# Designing a minibinder against a VapC toxin

A tryptophan, set in a loop just beyond a short hydrophobic strand, is the landmark of this site on a bacterial VapC family toxin from a type II toxin-antitoxin system.

The target sequence: MLDIDDEARTLAEKIISNKGMPEEFPEDALHIAVAAVNGIEVIITWNIGHLNNPFTRKKIRQIVENQGYACPEICSPDELLEVKK

The starting minibinder, 92 residues long: SEITEELRERAEEMIEAAIEFAQERAEELAEELEEEDEDEDEVSVRVAFWLGEGDGFDNMYEFVVTRNGDYRGPISREELAEKIVEFLRRRQ

All structures and binding changes here are computed predictions, unconfirmed by measurement.

The binder's first strand pairs with the target's Val42 and Ile44, while its helices meet the landmark, target Trp46. Each trial makes substitutions in the current lead, initially the starting binder.

## Leu29→Met, Val45→Ile, Arg46→Glu, Asp55→Asn

Relative to the current lead, is this variant a tighter or a looser binder? Neither; predicted affinity is similar, and the lead stays.

On the binder's first strand, Glu46 loses arginine's hydrogen bond to the backbone of target Asn38 but still pairs with target Glu41, which Ile45 also rests against. Binder positions 29 and 55 remain marginal. Backbone pairing can survive a change of side chain, which may explain the tolerance.

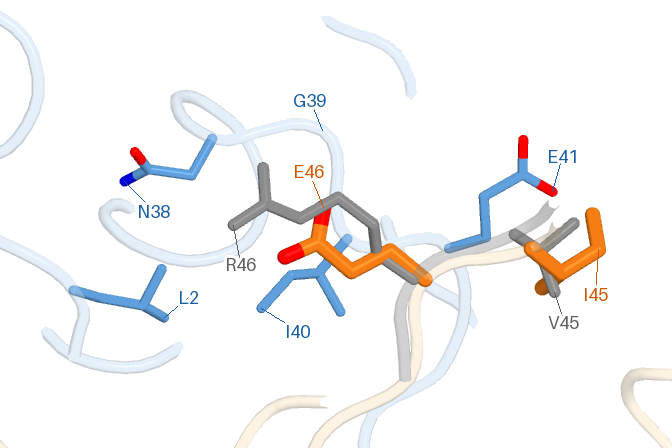
Arg46→Glu and Val45→Ile near target Asn38, Ile40 and Glu41, with old side chains gray, new ones orange and target residues blue. Dashes in these pictures mark polar contacts in a single prediction; the text follows the consensus of the predictions, so the two can differ.

## Leu29→Asn, Trp50→His

After these substitutions, how well is the design expected to bind? Probably about as well as before, so neither is kept.

The binder's strand residue Trp50 spans target Asp28, His31, Ile43 and Thr45. The smaller histidine retains only the Thr45 packing and the backbone pairing with target Ile44. A new hydrogen bond from binder Asn29 to target Glu41 may compensate.

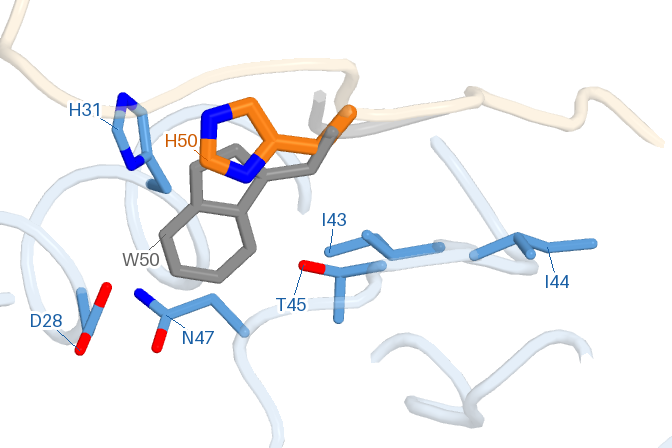
Trp50→His among target Asp28, His31, Ile43 and Thr45.

## Ala17→Leu, Ala18→Leu, Phe87→Leu, Arg91→Ile

A quick check on this set: gain, loss, or wash? A predicted loss, and the lead stands.

In the binder's first helix, Leu17 extends to target Leu81 and Lys84, and Leu18 presses against target Ile44 and Leu80. Target Trp46 keeps its contact with binder position 87 but trades binder Leu51 for Phe49. Bulk in place of the alanines may disturb how the helix sits, though no substitution is tested alone.

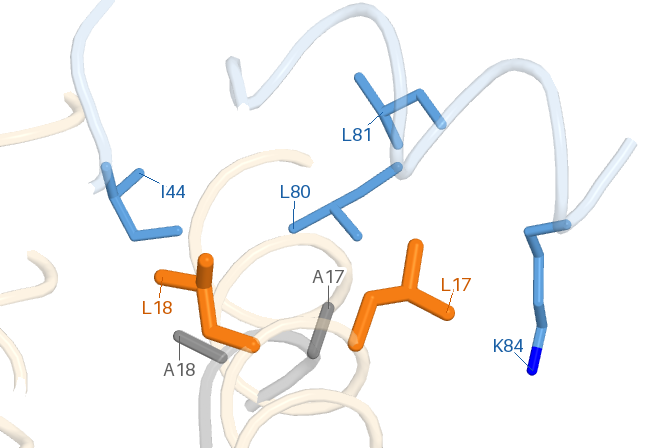
Ala17→Leu and Ala18→Leu beside target Ile44, Leu80, Leu81 and Lys84.

## Ala48→Val, Asp55→Glu, Phe57→Arg, Asp58→Glu

Does this variant bind more tightly or more loosely than the current lead? Neither; modelled affinity is about level, and it is set aside.

The binder's strand gains contact with target Ile40 through Val48. In its loop, Arg57 leaves phenylalanine's patch of target Ile4, Leu30, His31 and Val34 for Met1, while the glutamates scarcely engage. A gain and a loss may cancel.

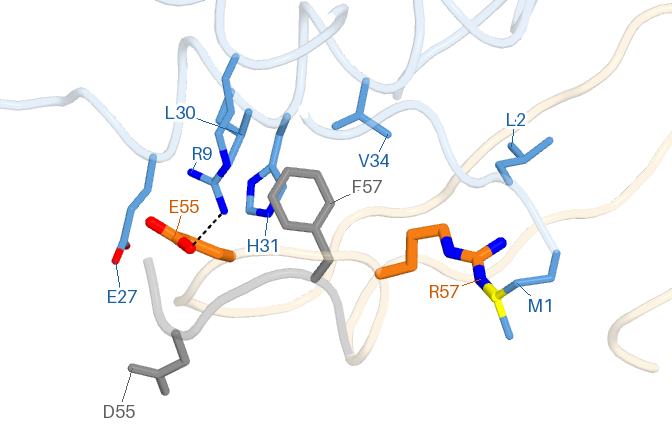
Phe57→Arg and Asp55→Glu with target Met1, Glu27, Leu30, His31 and Val34.

## Ala48→Met, Arg91→Ser

With these substitutions, how well should the design bind? Probably much as before, by the prediction, so the lead is unchanged.

Binder Met48 reaches target Leu2 and Ile40, but binder Trp50 loses target Ile43, perhaps crowded by the long side chain. In the binder's second helix, Ser91 makes no lasting contact and Leu88 leaves target Trp46.

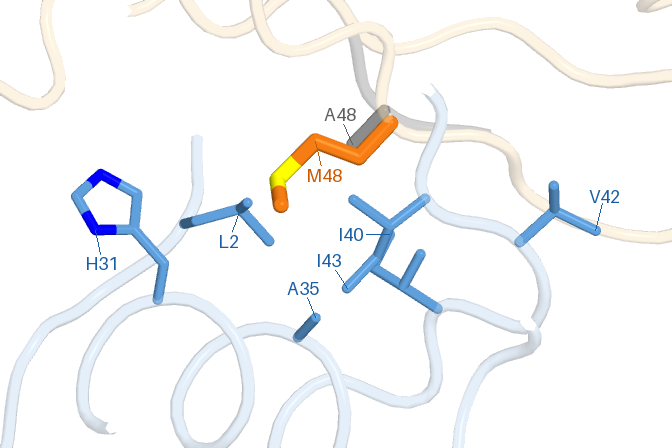
Ala48→Met near target Leu2, Ile40 and Ile43.

## Arg10→Tyr, Arg46→His

Is this pair a gain, a loss, or a wash? A computed wash, and it is not carried forward.

Tyr10, in the binder's first helix, settles against target Trp46 as binder Met14 leaves it. Binder His46 keeps the strand pairing but gives up the hydrogen bond to target Asn38, which again looks dispensable.

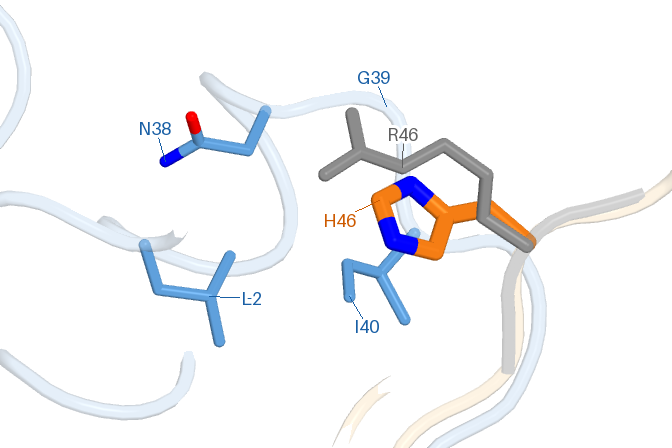
Arg46→His beside target Asn38, Gly39 and Ile40.

## Glu2→Ala, Ala48→Val

Against the current lead, is this variant tighter or looser? Tighter, in the prediction, and it becomes the lead.

Binder position 2 has no lasting target contact either way, so Val48 is the likelier cause. Valine suits a strand and adds packing against target Ile40 while preserving the backbone bonds to target Val42 and Ile44. Unlike methionine, it costs binder Trp50 no contact, and this time binder Phe57 is retained.

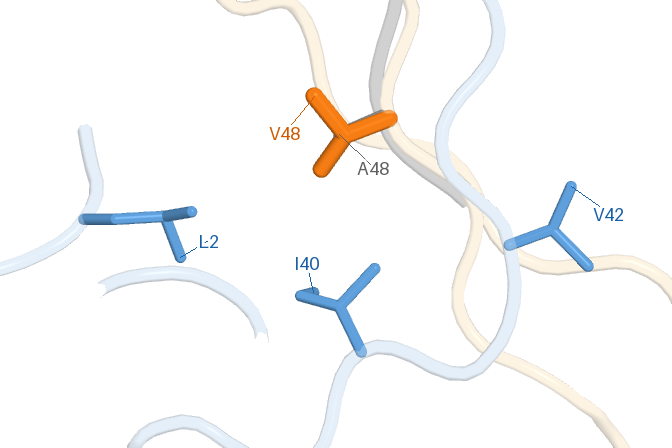
Ala48→Val beside target Leu2, Ile40 and Val42.

## Glu24→Lys, Phe57→Tyr

How well is the binder expected to hold after these substitutions? Probably about as well as before; neither is adopted.

Binder position 24 stays clear of the target. Of the patch under binder Phe57, tyrosine keeps only target Val34, suggesting that full coverage by this ring is not essential.

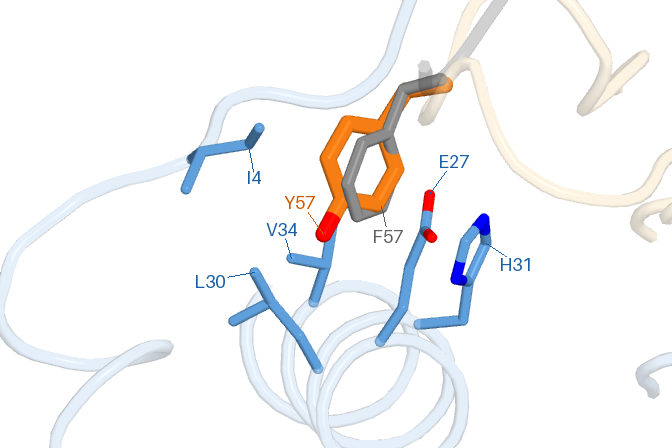
Phe57→Tyr near target Ile4, Leu30, His31 and Val34.

## Glu20→Ile, Phe21→Glu

Gain, loss, or wash for these first-helix neighbours? A predicted wash, leaving the lead in place.

Binder Phe21 lies across target Val42, Glu73, Cys75 and Leu80, whereas glutamate meets only Leu80. Binder Ile20 gives up a glancing contact with target Lys84. The aromatic ring apparently contributes less than its broad footprint suggests.

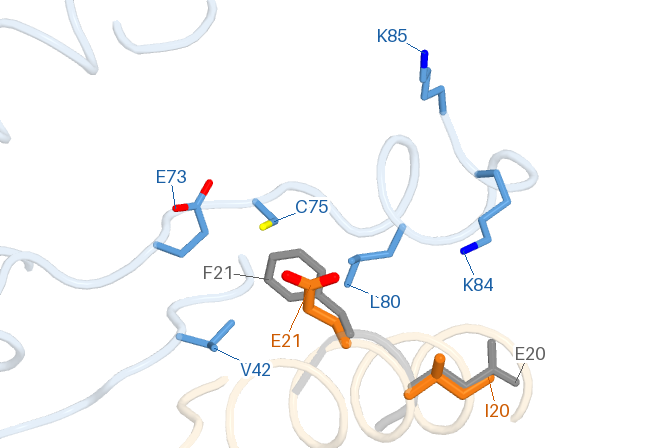
Phe21→Glu and Glu20→Ile with target Val42, Glu73, Cys75, Leu80 and Lys84.

## Met14→Ile, Leu29→Lys

Is this a tighter or a looser binder than the current lead? It is predicted to be tighter, and both substitutions are kept.

Lys29, in the binder's first helix, forms a salt bridge with target Glu41, a charge pairing that methionine and asparagine cannot offer. Binder Ile14 loses target Leu81 but keeps target Trp46 and Pro77, where binder Phe49 now joins it. The bridge, the repacking or both could be responsible.

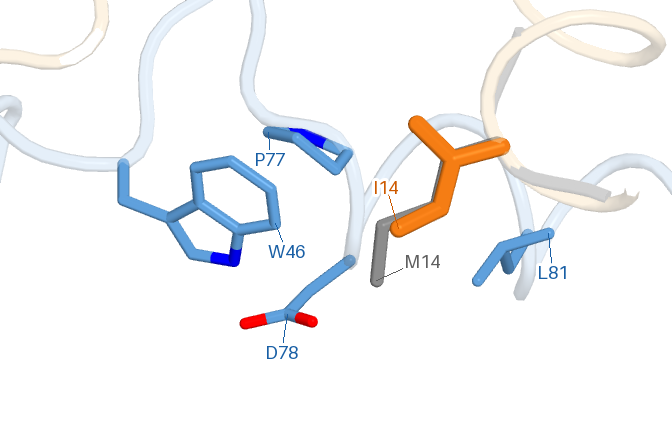
Met14→Ile near target Trp46, Pro77 and Leu81.

## Ala18→Tyr, Phe21→Tyr, Phe87→Tyr, Arg91→His

After these substitutions, how well is the design predicted to bind? Probably far less well, and the set is dropped.

Binder Tyr18 pushes against target Ile44, binder Tyr21 loses target Glu73 and Cys75, and binder Phe49 leaves target Pro77. Binder Tyr87 still meets target Trp46. Crowding at position 18 would fit the earlier leucine result, but both trials also alter binder positions 87 and 91.

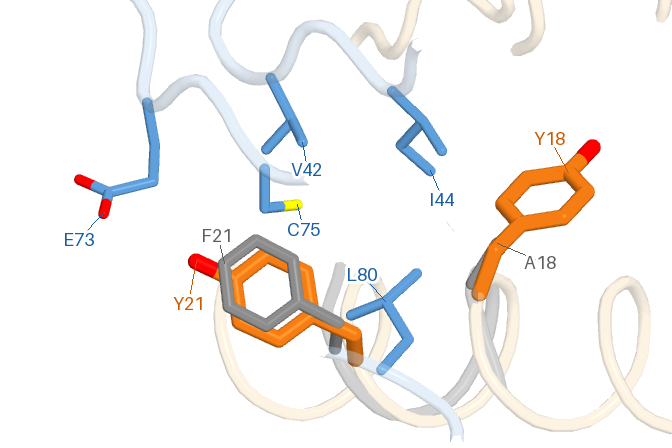
Phe21→Tyr and Ala18→Tyr with target Val42, Ile44, Glu73, Cys75 and Leu80.

## Arg25→Leu, Ile84→Glu

A quick check on this pair: gain, loss, or wash? A computed loss, so the lead holds.

Binder position 25 only brushes the target either way. Glu84, in the binder's second helix, hydrogen-bonds to target Trp46, but binder Phe49 loses target Trp46 and Pro77, and binder Trp50 loses its bond to target His31. A carboxylate is costly to bury and may unsettle this hydrophobic cluster.

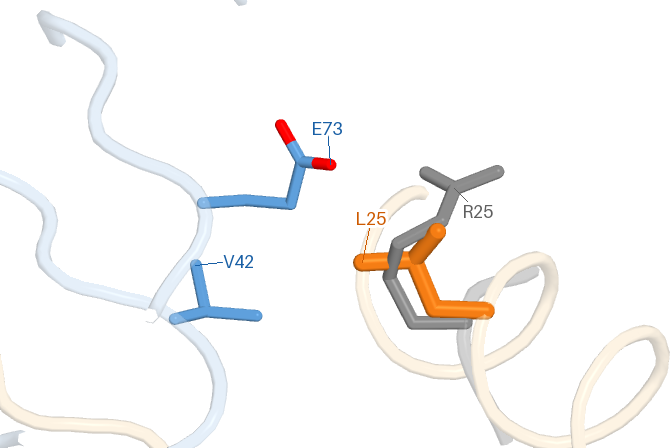
Arg25→Leu near target Val42 and Glu73.

## Phe21→Leu, Val45→Arg, Gly52→Glu, Arg91→Asp

Compared with the current lead, is this variant tighter or looser? Neither; predicted affinity roughly matches, and it is not kept.

Binder Arg45 takes over from Lys29 in the salt bridge to target Glu41. Binder Leu21 retains only target Leu80, and loop residue Glu52 touches target Asn47 while nearing the like-charged Asp28. A new bridge from binder Arg25 to target Glu73 may offset the drawbacks.

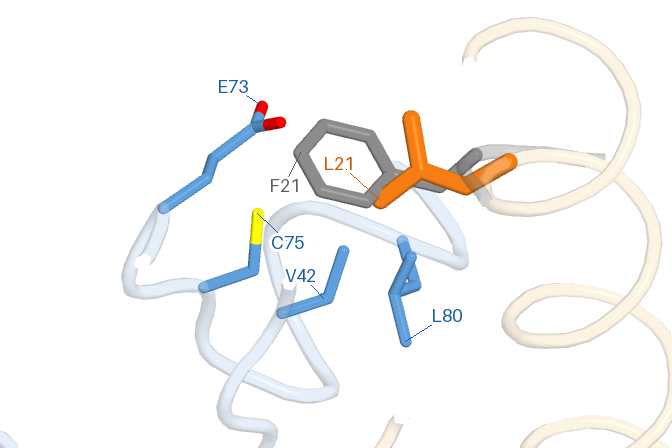
Phe21→Leu among target Val42, Glu73, Cys75 and Leu80.

## Phe21→Ile, Gly52→Thr

How well is the design expected to bind with this pair? Probably less well than before, so both are discarded.

Binder Ile21 keeps only target Leu80, but so do glutamate and leucine in trials without a penalty. Binder Thr52 merely grazes target Asn47. The cost may be indirect, since binder Phe49 again loses target Trp46 and Pro77; which substitution causes this is unclear.

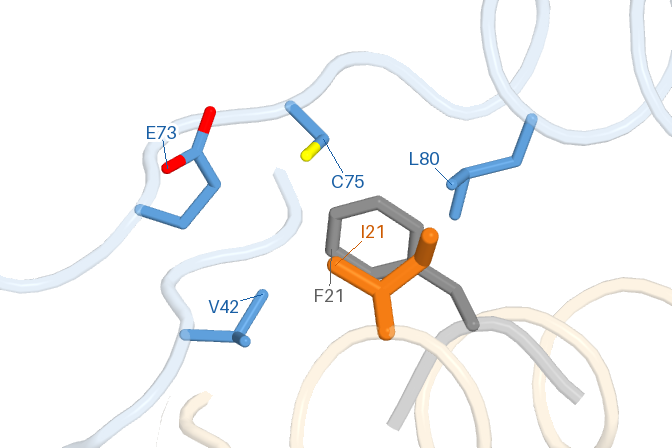
Phe21→Ile among target Val42, Glu73, Cys75 and Leu80.

## Glu16→Arg, Asp55→Asn

Do these substitutions make a gain, a loss, or a wash? A modelled wash, and the lead remains.

Binder position 16 stays off the interface. Loop residue Asn55 comes to rest against target Glu27, a peripheral contact that seems to add little.

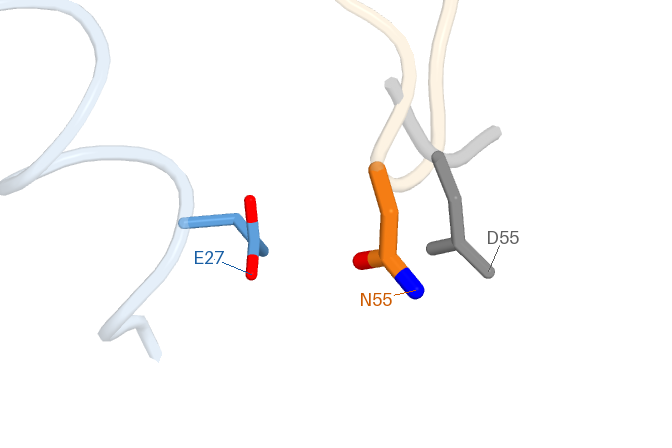
Asp55→Asn beside target Glu27.

## Arg10→Glu, Glu20→Val, Phe21→Asn, Gly56→Pro

Relative to the current lead, is binding tighter or looser? Tighter, as predicted from the model, and this variant becomes the lead.

In the binder's loop, Pro56 replaces glycine's backbone bond to target His31 with packing against target Leu30, His31 and Val34, and binder Gly54 gains a backbone bond to target Glu27. Proline may also stiffen the loop. The other substitutions shed contacts, including the salt bridge from binder Glu20 to target Lys84, so proline is the plausible, though unisolated, contributor.

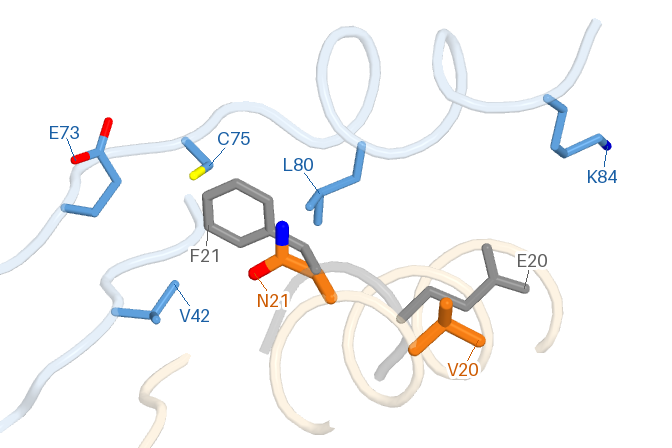
Phe21→Asn and Glu20→Val with target Val42, Glu73, Cys75, Leu80 and Lys84.

## Phe49→Ile, Trp50→His

After these strand substitutions, how well is the design predicted to bind? Probably less well, and neither is retained.

Binder Ile49 still meets target Ile44 and Trp46. Binder His50 hydrogen-bonds to target Thr45 but loses target Asp28, Ile43 and the bond to His31. Because histidine is tolerated earlier alongside Asn29, the penalty may reflect a lack of compensation or the shrinking of both aromatics together.

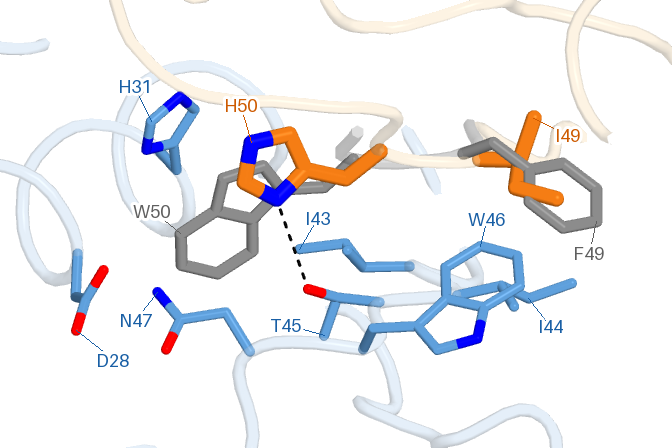
Trp50→His and Phe49→Ile with target Asp28, His31, Ile43, Ile44, Thr45 and Trp46.

## Val48→Glu, Asp58→Glu

Gain, loss, or wash for these glutamates? A predicted loss, so the lead stays.

Binder position 58 remains out of steady contact, which points toward Glu48. It keeps the strand pairing but loses target Ile43, and hydrogen-bonds to target His31 as binder Trp50 stops doing so. A charge probably fits poorly beside the target's isoleucines.

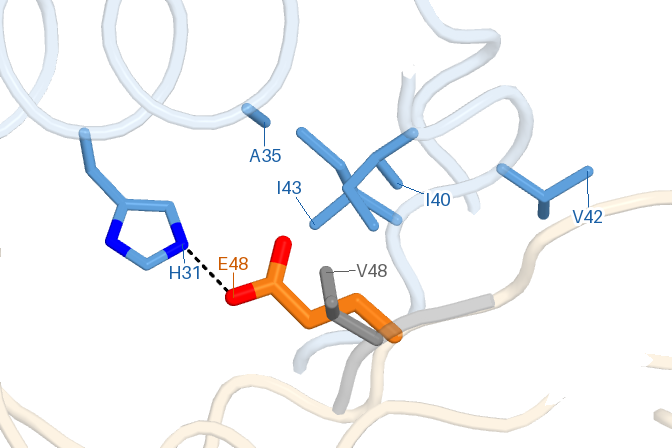
Val48→Glu near target His31, Ile40 and Ile43.

## The resulting design

The best design overall carries Glu2→Ala, Arg10→Glu, Met14→Ile, Glu20→Val, Phe21→Asn, Leu29→Lys, Ala48→Val and Gly56→Pro. It is predicted to bind far better than the start, with a confidently modelled interface.

Its sequence: SAITEELREEAEEIIEAAIVNAQERAEEKAEELEEEDEDEDEVSVRVVFWLGEGDPFDNMYEFVVTRNGDYRGPISREELAEKIVEFLRRRQ

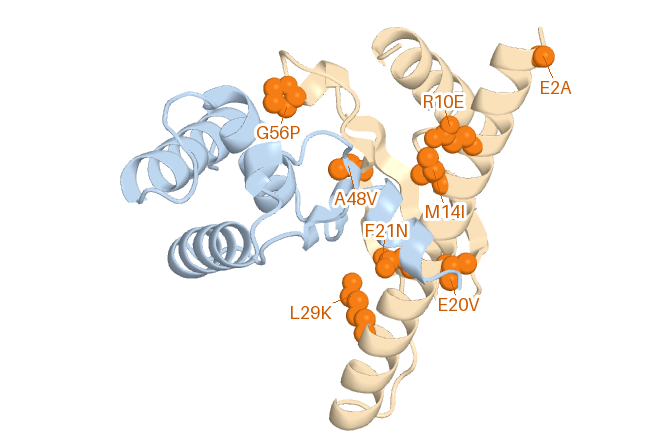
The final complex, with the target pale blue, the binder pale orange and side chains that differ from the start as orange spheres.

## What this target wants from a binder

The predictions favor a binder strand, positions 46 to 50, paired along target Glu41 to Ile44. It does best with a compact hydrophobic residue at 48 and aromatics at 49 and 50, which reach target Trp46 and His31 respectively. Hydrophobic binder residues at 14, 51, 84, 87 and 88 complete the cluster around target Trp46.

The favored designs also place a positive charge by target Glu41 and a proline at binder position 56 against the target's helix, although each arrives with other substitutions. Binder position 21 need not be aromatic.

The predictions argue against acidic residues at binder positions 48 and 84, bulk at 18, and shrinking 49 and 50 together. Each warning is inferred from combined substitutions, but they share a lesson: a new contact is a poor bargain if it disturbs the packing around the paired strands.